Side-chain swaps in a nanobody against bS18-alanine N-acetyltransferase

The target is [ribosomal protein bS18]-alanine N-acetyltransferase from Actinomycetota, an enzyme that acetylates the amino terminus of a ribosomal protein. The site spans strands bearing both hydrophobic and charged side chains, the loops beside them and a little helical surface.

Target sequence: MIKNISVCNLKMAKELEEIENEIFTTAWPSETIKQKINNKEFKYWVYKKNDKLVAYLGVQFINDFIEILGIGVIKEYRKNGIAGELMNELLDFFNKSSYLKIILEVRESNDTAKNLYTKLGFNKISKRKNYYKNEDADIYLKEKVYV

Starting nanobody: EVQLVESGGGLVQPGGSLRLSCAASGFSFEYTDMYWVRQAPGKGLEWVATIYSFLGFTIYVDSVKGRFTISRDNAKKSLYLQMNSLRAEDTAVYYCARPDGGGGRAGRPPYGPFYRGQGTLVTVSS

Backbone model:
Amino acid sequence: MIKNISVCNLKMAKELEEIENEIFTTAWPSETIKQKINNKEFKYWVYKKNDKLVAYLGVQFINDFIEILGIGVIKEYRKNGIAGELMNELLDFFNKSSYLKIILEVRESNDTAKNLYTKLGFNKISKRKNYYKNEDADIYLKEKVYV
Amino acid sequence: EVQLVESGGGLVQPGGSLRLSCAASGFSFEYTDMYWVRQAPGKGLEWVATIYSFLGFTIYVDSVKGRFTISRDNAKKSLYLQMNSLRAEDTAVYYCARPDGGGGRAGRPPYGPFYRGQGTLVTVSS
Repeated sequence: MIKNISVCNLKMAKELEEIENEIFTTAWPSETIKQKINNKEFKYWVYKKNDKLVAYLGVQFINDFIEILGIGVIKEYRKNGIAGELMNELLDFFNKSSYLKIILEVRESNDTAKNLYTKLGFNKISKRKNYYKNEDADIYLKEKVYV
Repeated sequence: EVQLVESGGGLVQPGGSLRLSCAASGFSFEYTDMYWVRQAPGKGLEWVATIYSFLGFTIYVDSVKGRFTISRDNAKKSLYLQMNSLRAEDTAVYYCARPDGGGGRAGRPPYGPFYRGQGTLVTVSS
């Protein structure tokens, strides 16, 4: 079940740090995660199965933009639509909000994620060279279209 | 080799202005997000401002919003920080920084791995 996190204690922040380390081998310090969530600078959605944190989506707010900080599913739970469910929660929030754009970056080799983002209405707009160790990032943008 | 060289620091009175510069080399500057971080005497590193490599995005720590302006010149491979209405609490060594392979989820310097220069000292004193 997906749960959004409005108030973050230290135990939850450490769980987020641990899952980021498991998925990406780097993570934000748990105190930074806690502070940023509680200050409303970050927003996280988490997916738990049997009390285990198995997936997350974290974002940062920048003026009228939402920037995805990270989205990940631990290996044993991948290919079960969980990433898509997390993205749908973000898109529902985005559509109800005053934010105008969502930005993300993704490893250029990650075709599975890029296919998902394209299906969700994101478009590639740029790249960042060597943004990941030994790999470029592709930059995707979704704009809110009213008319 | 990645090199970042900061300059433009100095002594200034409260309410004064300084413009910091950073000369960058050894990497694709135009495709790299750039940061200013600072370290006040006896304190840890603090993030100050970010300028993205695309769309002209800038973000600032709250304490400097409206007073500081980050900018870049990709042709000159240079990063700038215009500091206005300086206060005593702005006294610090200022570092130009870029991320080192941490990606977007690693966050901004100083939280993830990053390169920085030797820094330039800004002293705001009466």

Every structure and outcome here comes from computation, and no affinity has been measured. Residues are numbered sequentially along each chain, without an antibody numbering scheme. All swaps are in the binder's three variable loops, CDR1 to CDR3. Each candidate is built on and compared with the reference, the best design so far, which at first is the starting nanobody.

What does G103->V + R105->Q + R108->N do? Predicted binding is greatly reduced. In the reference, binder G103 grazes target Y131 and Y132, binder R105 pairs backbones with target L69, and binder R108 hydrogen-bonds to target Q60. The candidate cannot be placed reliably on the target, so which change matters is unknown.

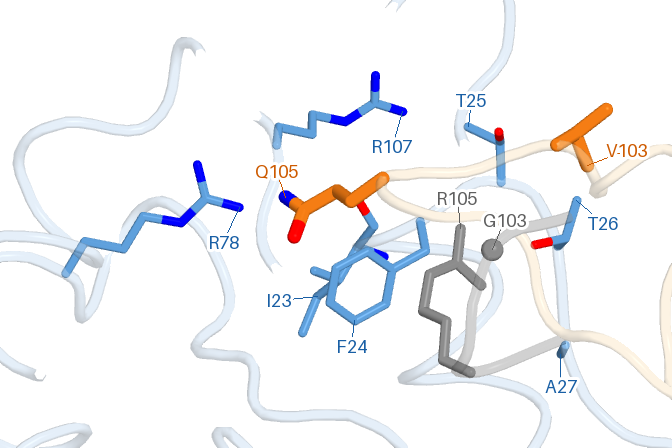
R105->Q + G103->V laid onto the reference pose near target F24, T25 and T26, with old side chains gray, new ones orange and target residues blue. Only one of the repeated predictions is pictured each time, with dashes for its possible hydrogen bonds; some don't hold up in repeat predictions, and the text doesn't count them.

How does F54->Y + L55->G + R108->G fare? It is less likely to bind, by the model. Binder F54 and L55 normally cover a largely hydrophobic patch that includes target F65, I103, I125 and I139. Adding a hydroxyl and removing the leucine side chain may spoil that cover, though the new pose is too uncertain to tell.

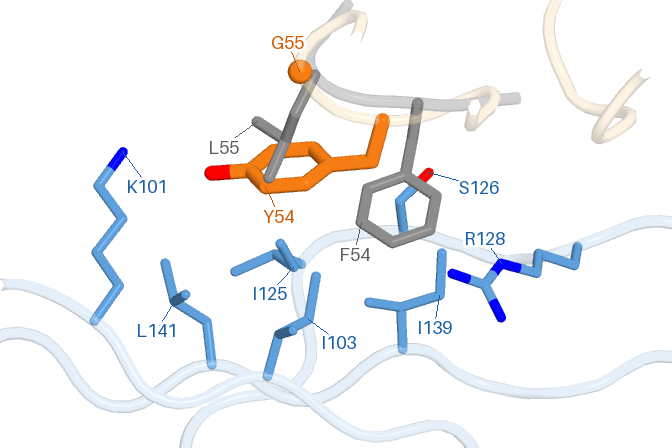
F54->Y + L55->G beside target I103, I125, R128 and I139.

What follows from S28->P + Y52->V + G104->L? Predicted binding falls sharply, and no dependable pose emerges. In the reference, binder S28 rests against target K129, while binder Y52 and the G104 backbone hydrogen-bond to target E67 and Y131 respectively. Valine cannot supply the tyrosine's bond, and proline and leucine may restrict their loops.

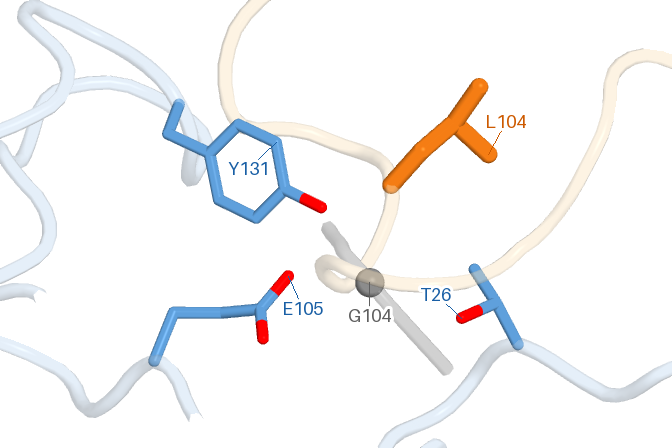
G104->L laid onto the reference pose, with target T26, E105 and Y131.

And F54->L + F57->I + I59->L? By the model, this candidate is far less likely to bind. The original CDR2 residues lie across target I62, F65, I103, I125 and I139. All the replacements are hydrophobic too, which suggests that size and shape matter here, but there is no trustworthy pose to show where the fit suffers.

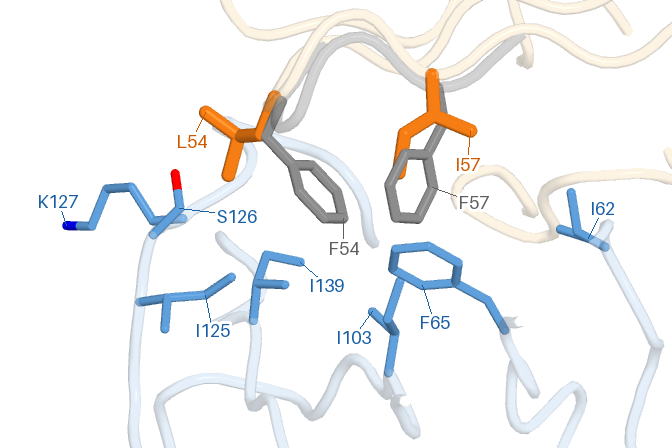
F54->L + F57->I laid onto the reference pose, with target F65, I103, I125 and I139.

What happens with Y52->Q + G104->M? Predicted binding is again greatly reduced, with the pose unresolved. Glutamine may not reach target E67 as the tyrosine does, and methionine may crowd the backbone's approach to target Y131. Binder positions 52 and 104 have changed together both times, so their effects cannot be separated.

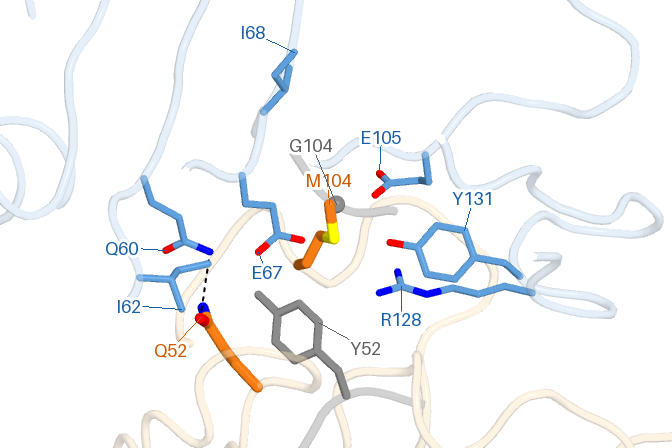
G104->M + Y52->Q with target Q60, E67, E105 and Y131.

How does D33->W + F57->Y + G107->Y compare? Predicted binding is reduced. Tryptophan cannot keep the salt bridge between binder D33 and target R128, and binder position 57 gains a hydroxyl where it met target F65 and I103. Binder G107 has no stable contact to lose. The missing charge is a plausible cause, although the model offers no reliable placement.

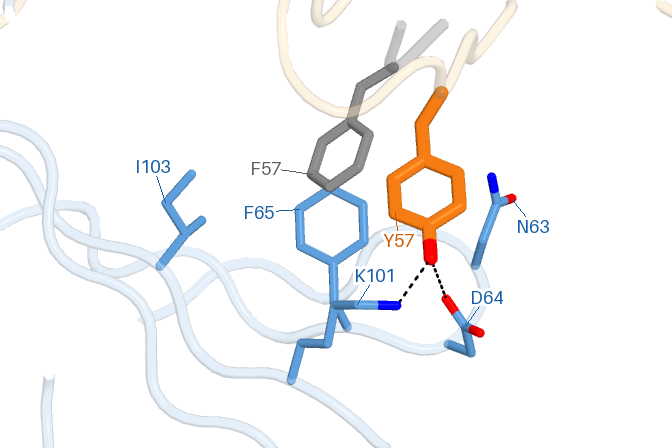
F57->Y near target F65, K101 and I103.

What about G101->P + G103->N? Predicted binding is improved, and this candidate becomes the reference. Both glycines only brushed the target loop around Y131. Binder P101 now brushes target N130, while binder N103 and G104 pair backbones with target Y131, and binder G102 does so with target N130. Binder L55 also reaches target L141. Since glycine is very flexible, the swaps may together steady CDR3 in a shape suited to backbone pairing.

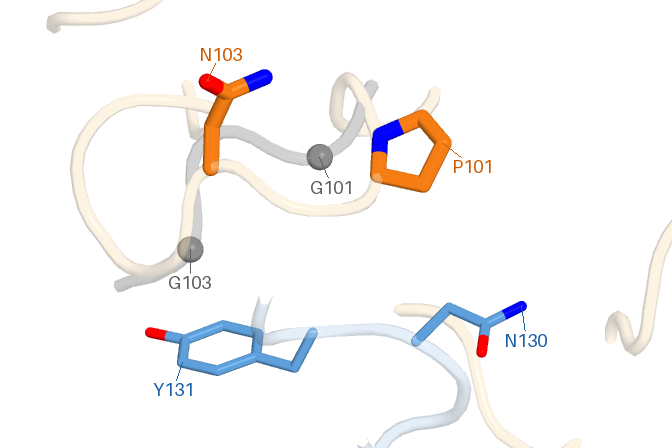
G103->N + G101->P beside target N130 and Y131, with the old binder laid onto the new pose.

Where does Y31->D + F54->Y + N103->G lead? It leads to much lower predicted binding. Binder D31 only skims the surface, whereas Y31 lay against target K127 and K129. Binder Y54 loses target I125 and S126, its neighbor L55 loses target I125 and L141, and binder G103 gives up the bond to target Y131. Binder D33 also ends up near the like charge of target E105. The losses are too widespread to assign to one swap.

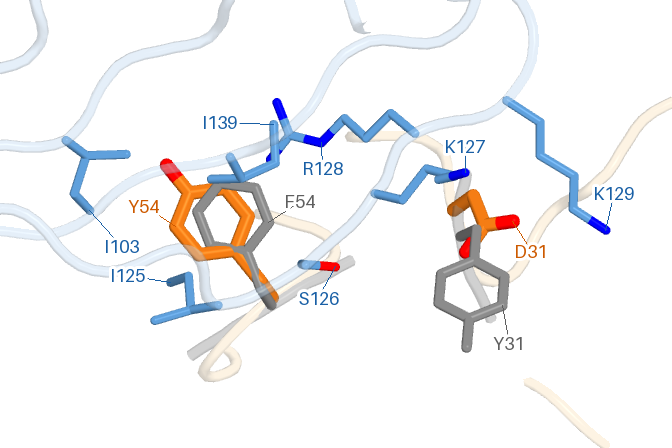
F54->Y + Y31->D with target I125, K127, R128 and K129.

What is the effect of Y31->I + F57->M + R105->E? The model finds binding far less likely and settles on no clear pose. In the reference, binder Y31 meets target K127 and K129, binder F57 meets target F65, K101 and I103, and binder R105 lies along target W28 and L69. Reversing the arginine's charge may be costly at a site containing target E20 and E105, but two aromatic rings also disappear.

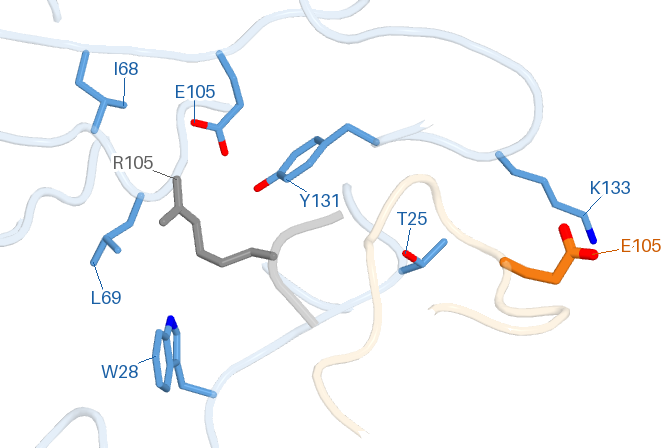
Binder R105->E laid onto the reference pose, with target W28, L69, E105 and Y131.

How does D33->T + P101->R + R105->V turn out? Predicted binding drops steeply. Threonine lacks the charge for the salt bridge to target R128, the proline's restraint on CDR3 is gone, and valine has little of arginine's reach toward target W28 and L69. Any of these could contribute, and the candidate's placement is too doubtful to decide among them.

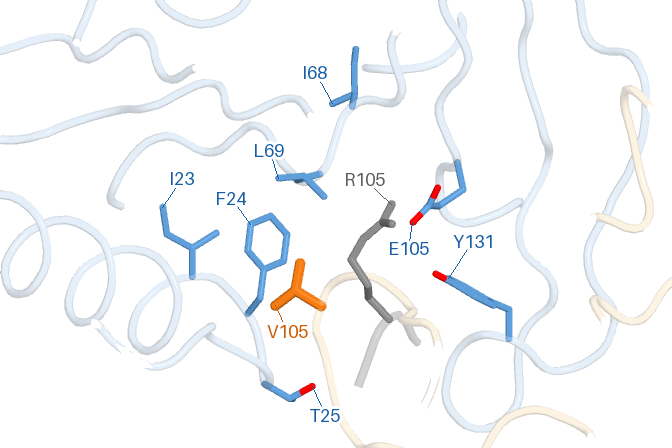
R105->V laid onto the reference pose, with target F24, L69, E105 and Y131.

What comes of F57->I + N103->G + A106->P? This candidate is more likely to bind, by the model, and all three swaps carry forward. Binder A106 hardly reached target T26, whereas P106 sits against target E67 and E105. Binder I57 keeps only target F65, which binder L55 now also meets, and binder R108 is no longer close to the like charge of target R128. Contacts with target I125 and L141 are lost, as is the backbone bond from binder position 103. Proline's added contact and rigidity may outweigh these losses, though it is not tested alone.

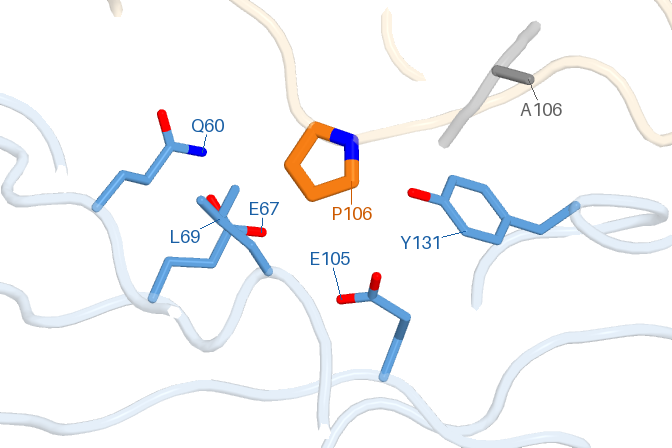
A106->P among target E67, L69, E105 and Y131, with the old binder laid onto the new pose.

What does the model make of S28->D + F54->Y + R108->P? Predicted binding is reduced. Binder D28 stays against target K129, and binder Y54 gains a hydrogen bond to target R128 but leaves target I103. Binder P108 makes no lasting contact, and CDR3 loses backbone bonds to target N130 and Y131, along with its contact with target E67. A proline at this position may distort the loop.

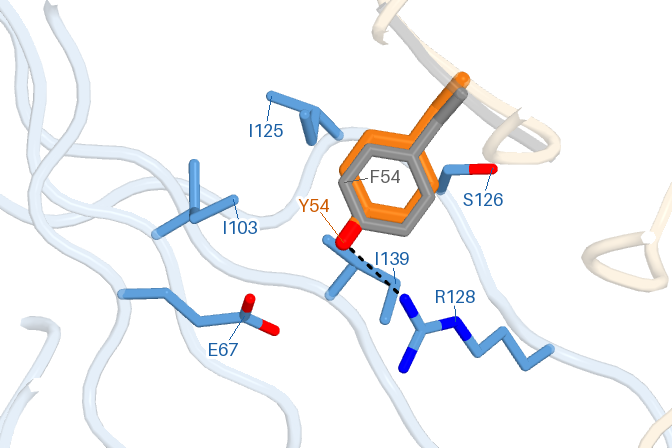
F54->Y with target I103, S126, R128 and I139.

And F54->Y + Y111->F? It is less likely to bind than the reference, by the model. Binder Y54 hydrogen-bonds to target E105 and R128 but leaves target S126. Binder F111 loses target T26 and the hydrogen bond to the backbone of target A27. The new bonds may not repay the cost of taking a hydroxyl out of water, or the loss at position 111 may dominate.

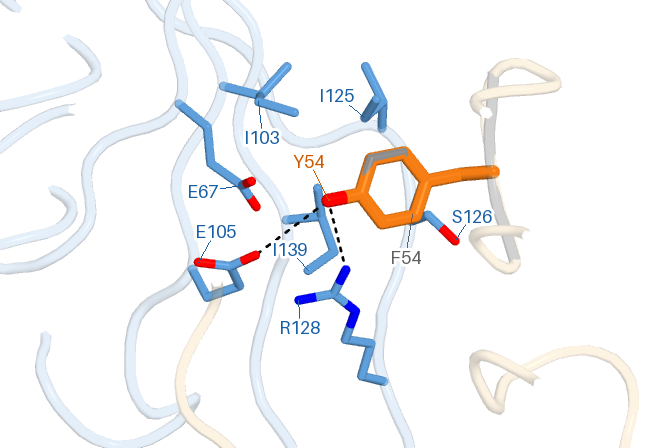
F54->Y with target I103, E105, R128 and I139.

How does S28->D + Y31->D + R108->M fare? Predicted binding is improved, making this the new reference. Binder D28 still touches target K129, while binder D31 keeps target K127 and the backbone bond to target K129. Binder R108 only grazed target K36 and Q60, whereas M108 bonds to that glutamine through its backbone. Binder F54 regains target I125, and L55 leaves target F65. Adding acids and removing an arginine near target lysines probably improves the charge match, although the swapped residues form no salt bridge. Evidently Y31->D can be accommodated, despite its earlier appearance in a poor candidate.

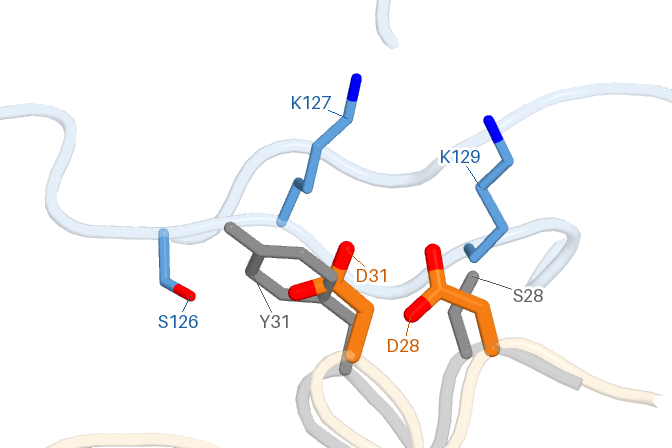
Y31->D + S28->D beside target S126, K127 and K129.

What happens with D28->E + G107->L? The model rates binding as less likely. Binder E28 keeps the contact with target K129. Binder L107 presses against target A27 and W28, where glycine made only glancing contacts, and the pose shifts. The binder gains contacts with target T26, W28 and T32, but its G102, G104 and R105 lose backbone bonds to target N130 and Y131. The added bulk seems to draw CDR3 toward one target loop at the expense of the other.

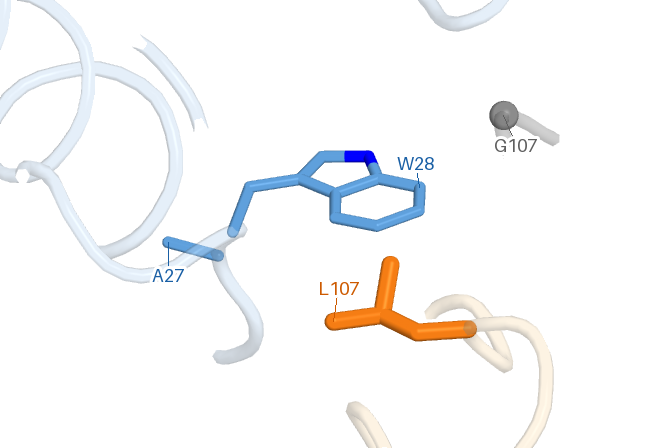
G107->L beside target A27 and W28, with the old binder laid onto the new pose.

What does D31->E + R105->S + P113->A do? Predicted binding is reduced. Binder E31 preserves the aspartate's contacts, and A113 gives up only a faint touch on target T26. Binder S105 keeps the backbone bond to target Y131, but loses arginine's salt bridge to target E20 and its contacts with target F24, T26 and W28. Binder P106 and Y111 also lose some contact. Shortening the arginine is the likeliest explanation.

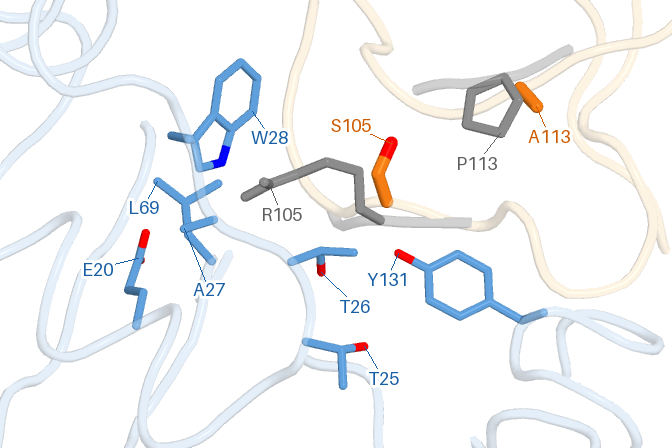
R105->S + P113->A with target E20, T26, W28 and Y131.

How does D31->G + R105->K + G107->R compare? By the model, it is less likely to bind. Binder G31 keeps its backbone bond but loses target K127. The pose shifts, with binder R107 taking over the salt bridge to target E20 and binder K105 pairing with target E105. Despite new contacts with target Y132 and W28, backbone bonds to target N63 and N130 disappear, and binder F54 leaves target I125. The new charge pairs apparently do not make up for the displaced contacts.

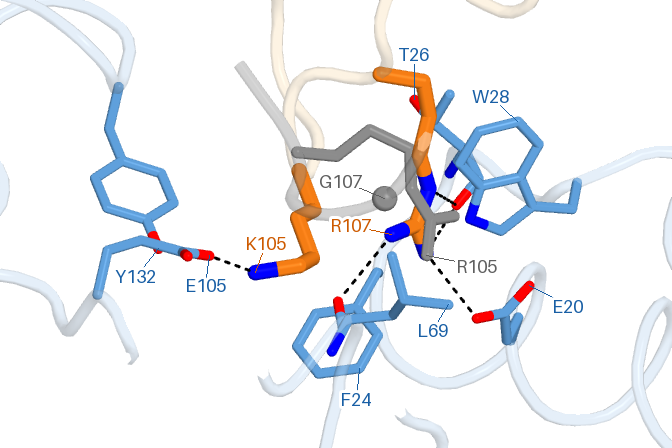
R105->K + G107->R near target E20, F24, W28 and E105, with the old binder laid onto the new pose.

Which design is best overall? It is the reference that carries S28->D + Y31->D + F57->I + G101->P + A106->P + R108->M, with position 103 back at glycine. Its predicted binding is greatly improved over the start, and its interface is modelled with confidence.

Final nanobody: EVQLVESGGGLVQPGGSLRLSCAASGFDFEDTDMYWVRQAPGKGLEWVATIYSFLGITIYVDSVKGRFTISRDNAKKSLYLQMNSLRAEDTAVYYCARPDPGGGRPGMPPYGPFYRGQGTLVTVSS

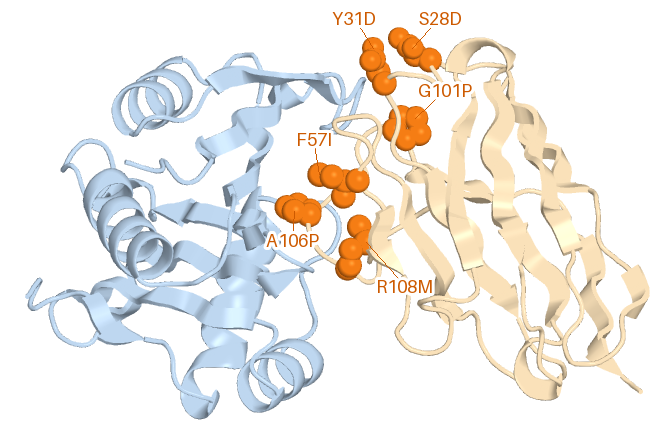
The whole final complex, with the target pale blue, the binder pale orange and side chains that differ from the start as orange spheres.

What does this target want from a binder? In CDR1, the predictions favor aspartates at 28, 31 and 33, facing the basic run of target K127, R128 and K129. In CDR2 they favor Y52 for its hydrogen bond to target E67, and phenylalanine at 54 against target I103, I125 and I139. Hydrophobic side chains at binder 55, 57 and 59 extend that cover over target I125, F65 and I62.

In CDR3, the predictions favor prolines at 101 and 106, with glycines at 102 and 104 pairing backbones with target N130 and Y131. Binder R105 supplies both the charge for target E20 and the length to lie along target F24 and W28. An uncharged methionine suits binder position 108, and binder Y111 covers target T26, W28 and P29.

The predictions disfavor candidates with tyrosine or leucine at binder position 54, bulky residues at 104 or 107, or replacements for D33, Y52 or R105. They also disfavor new contacts that come at the cost of backbone pairing with target N130. Because every candidate combines swaps, these preferences are inferences from combinations, and none is established for a single position alone.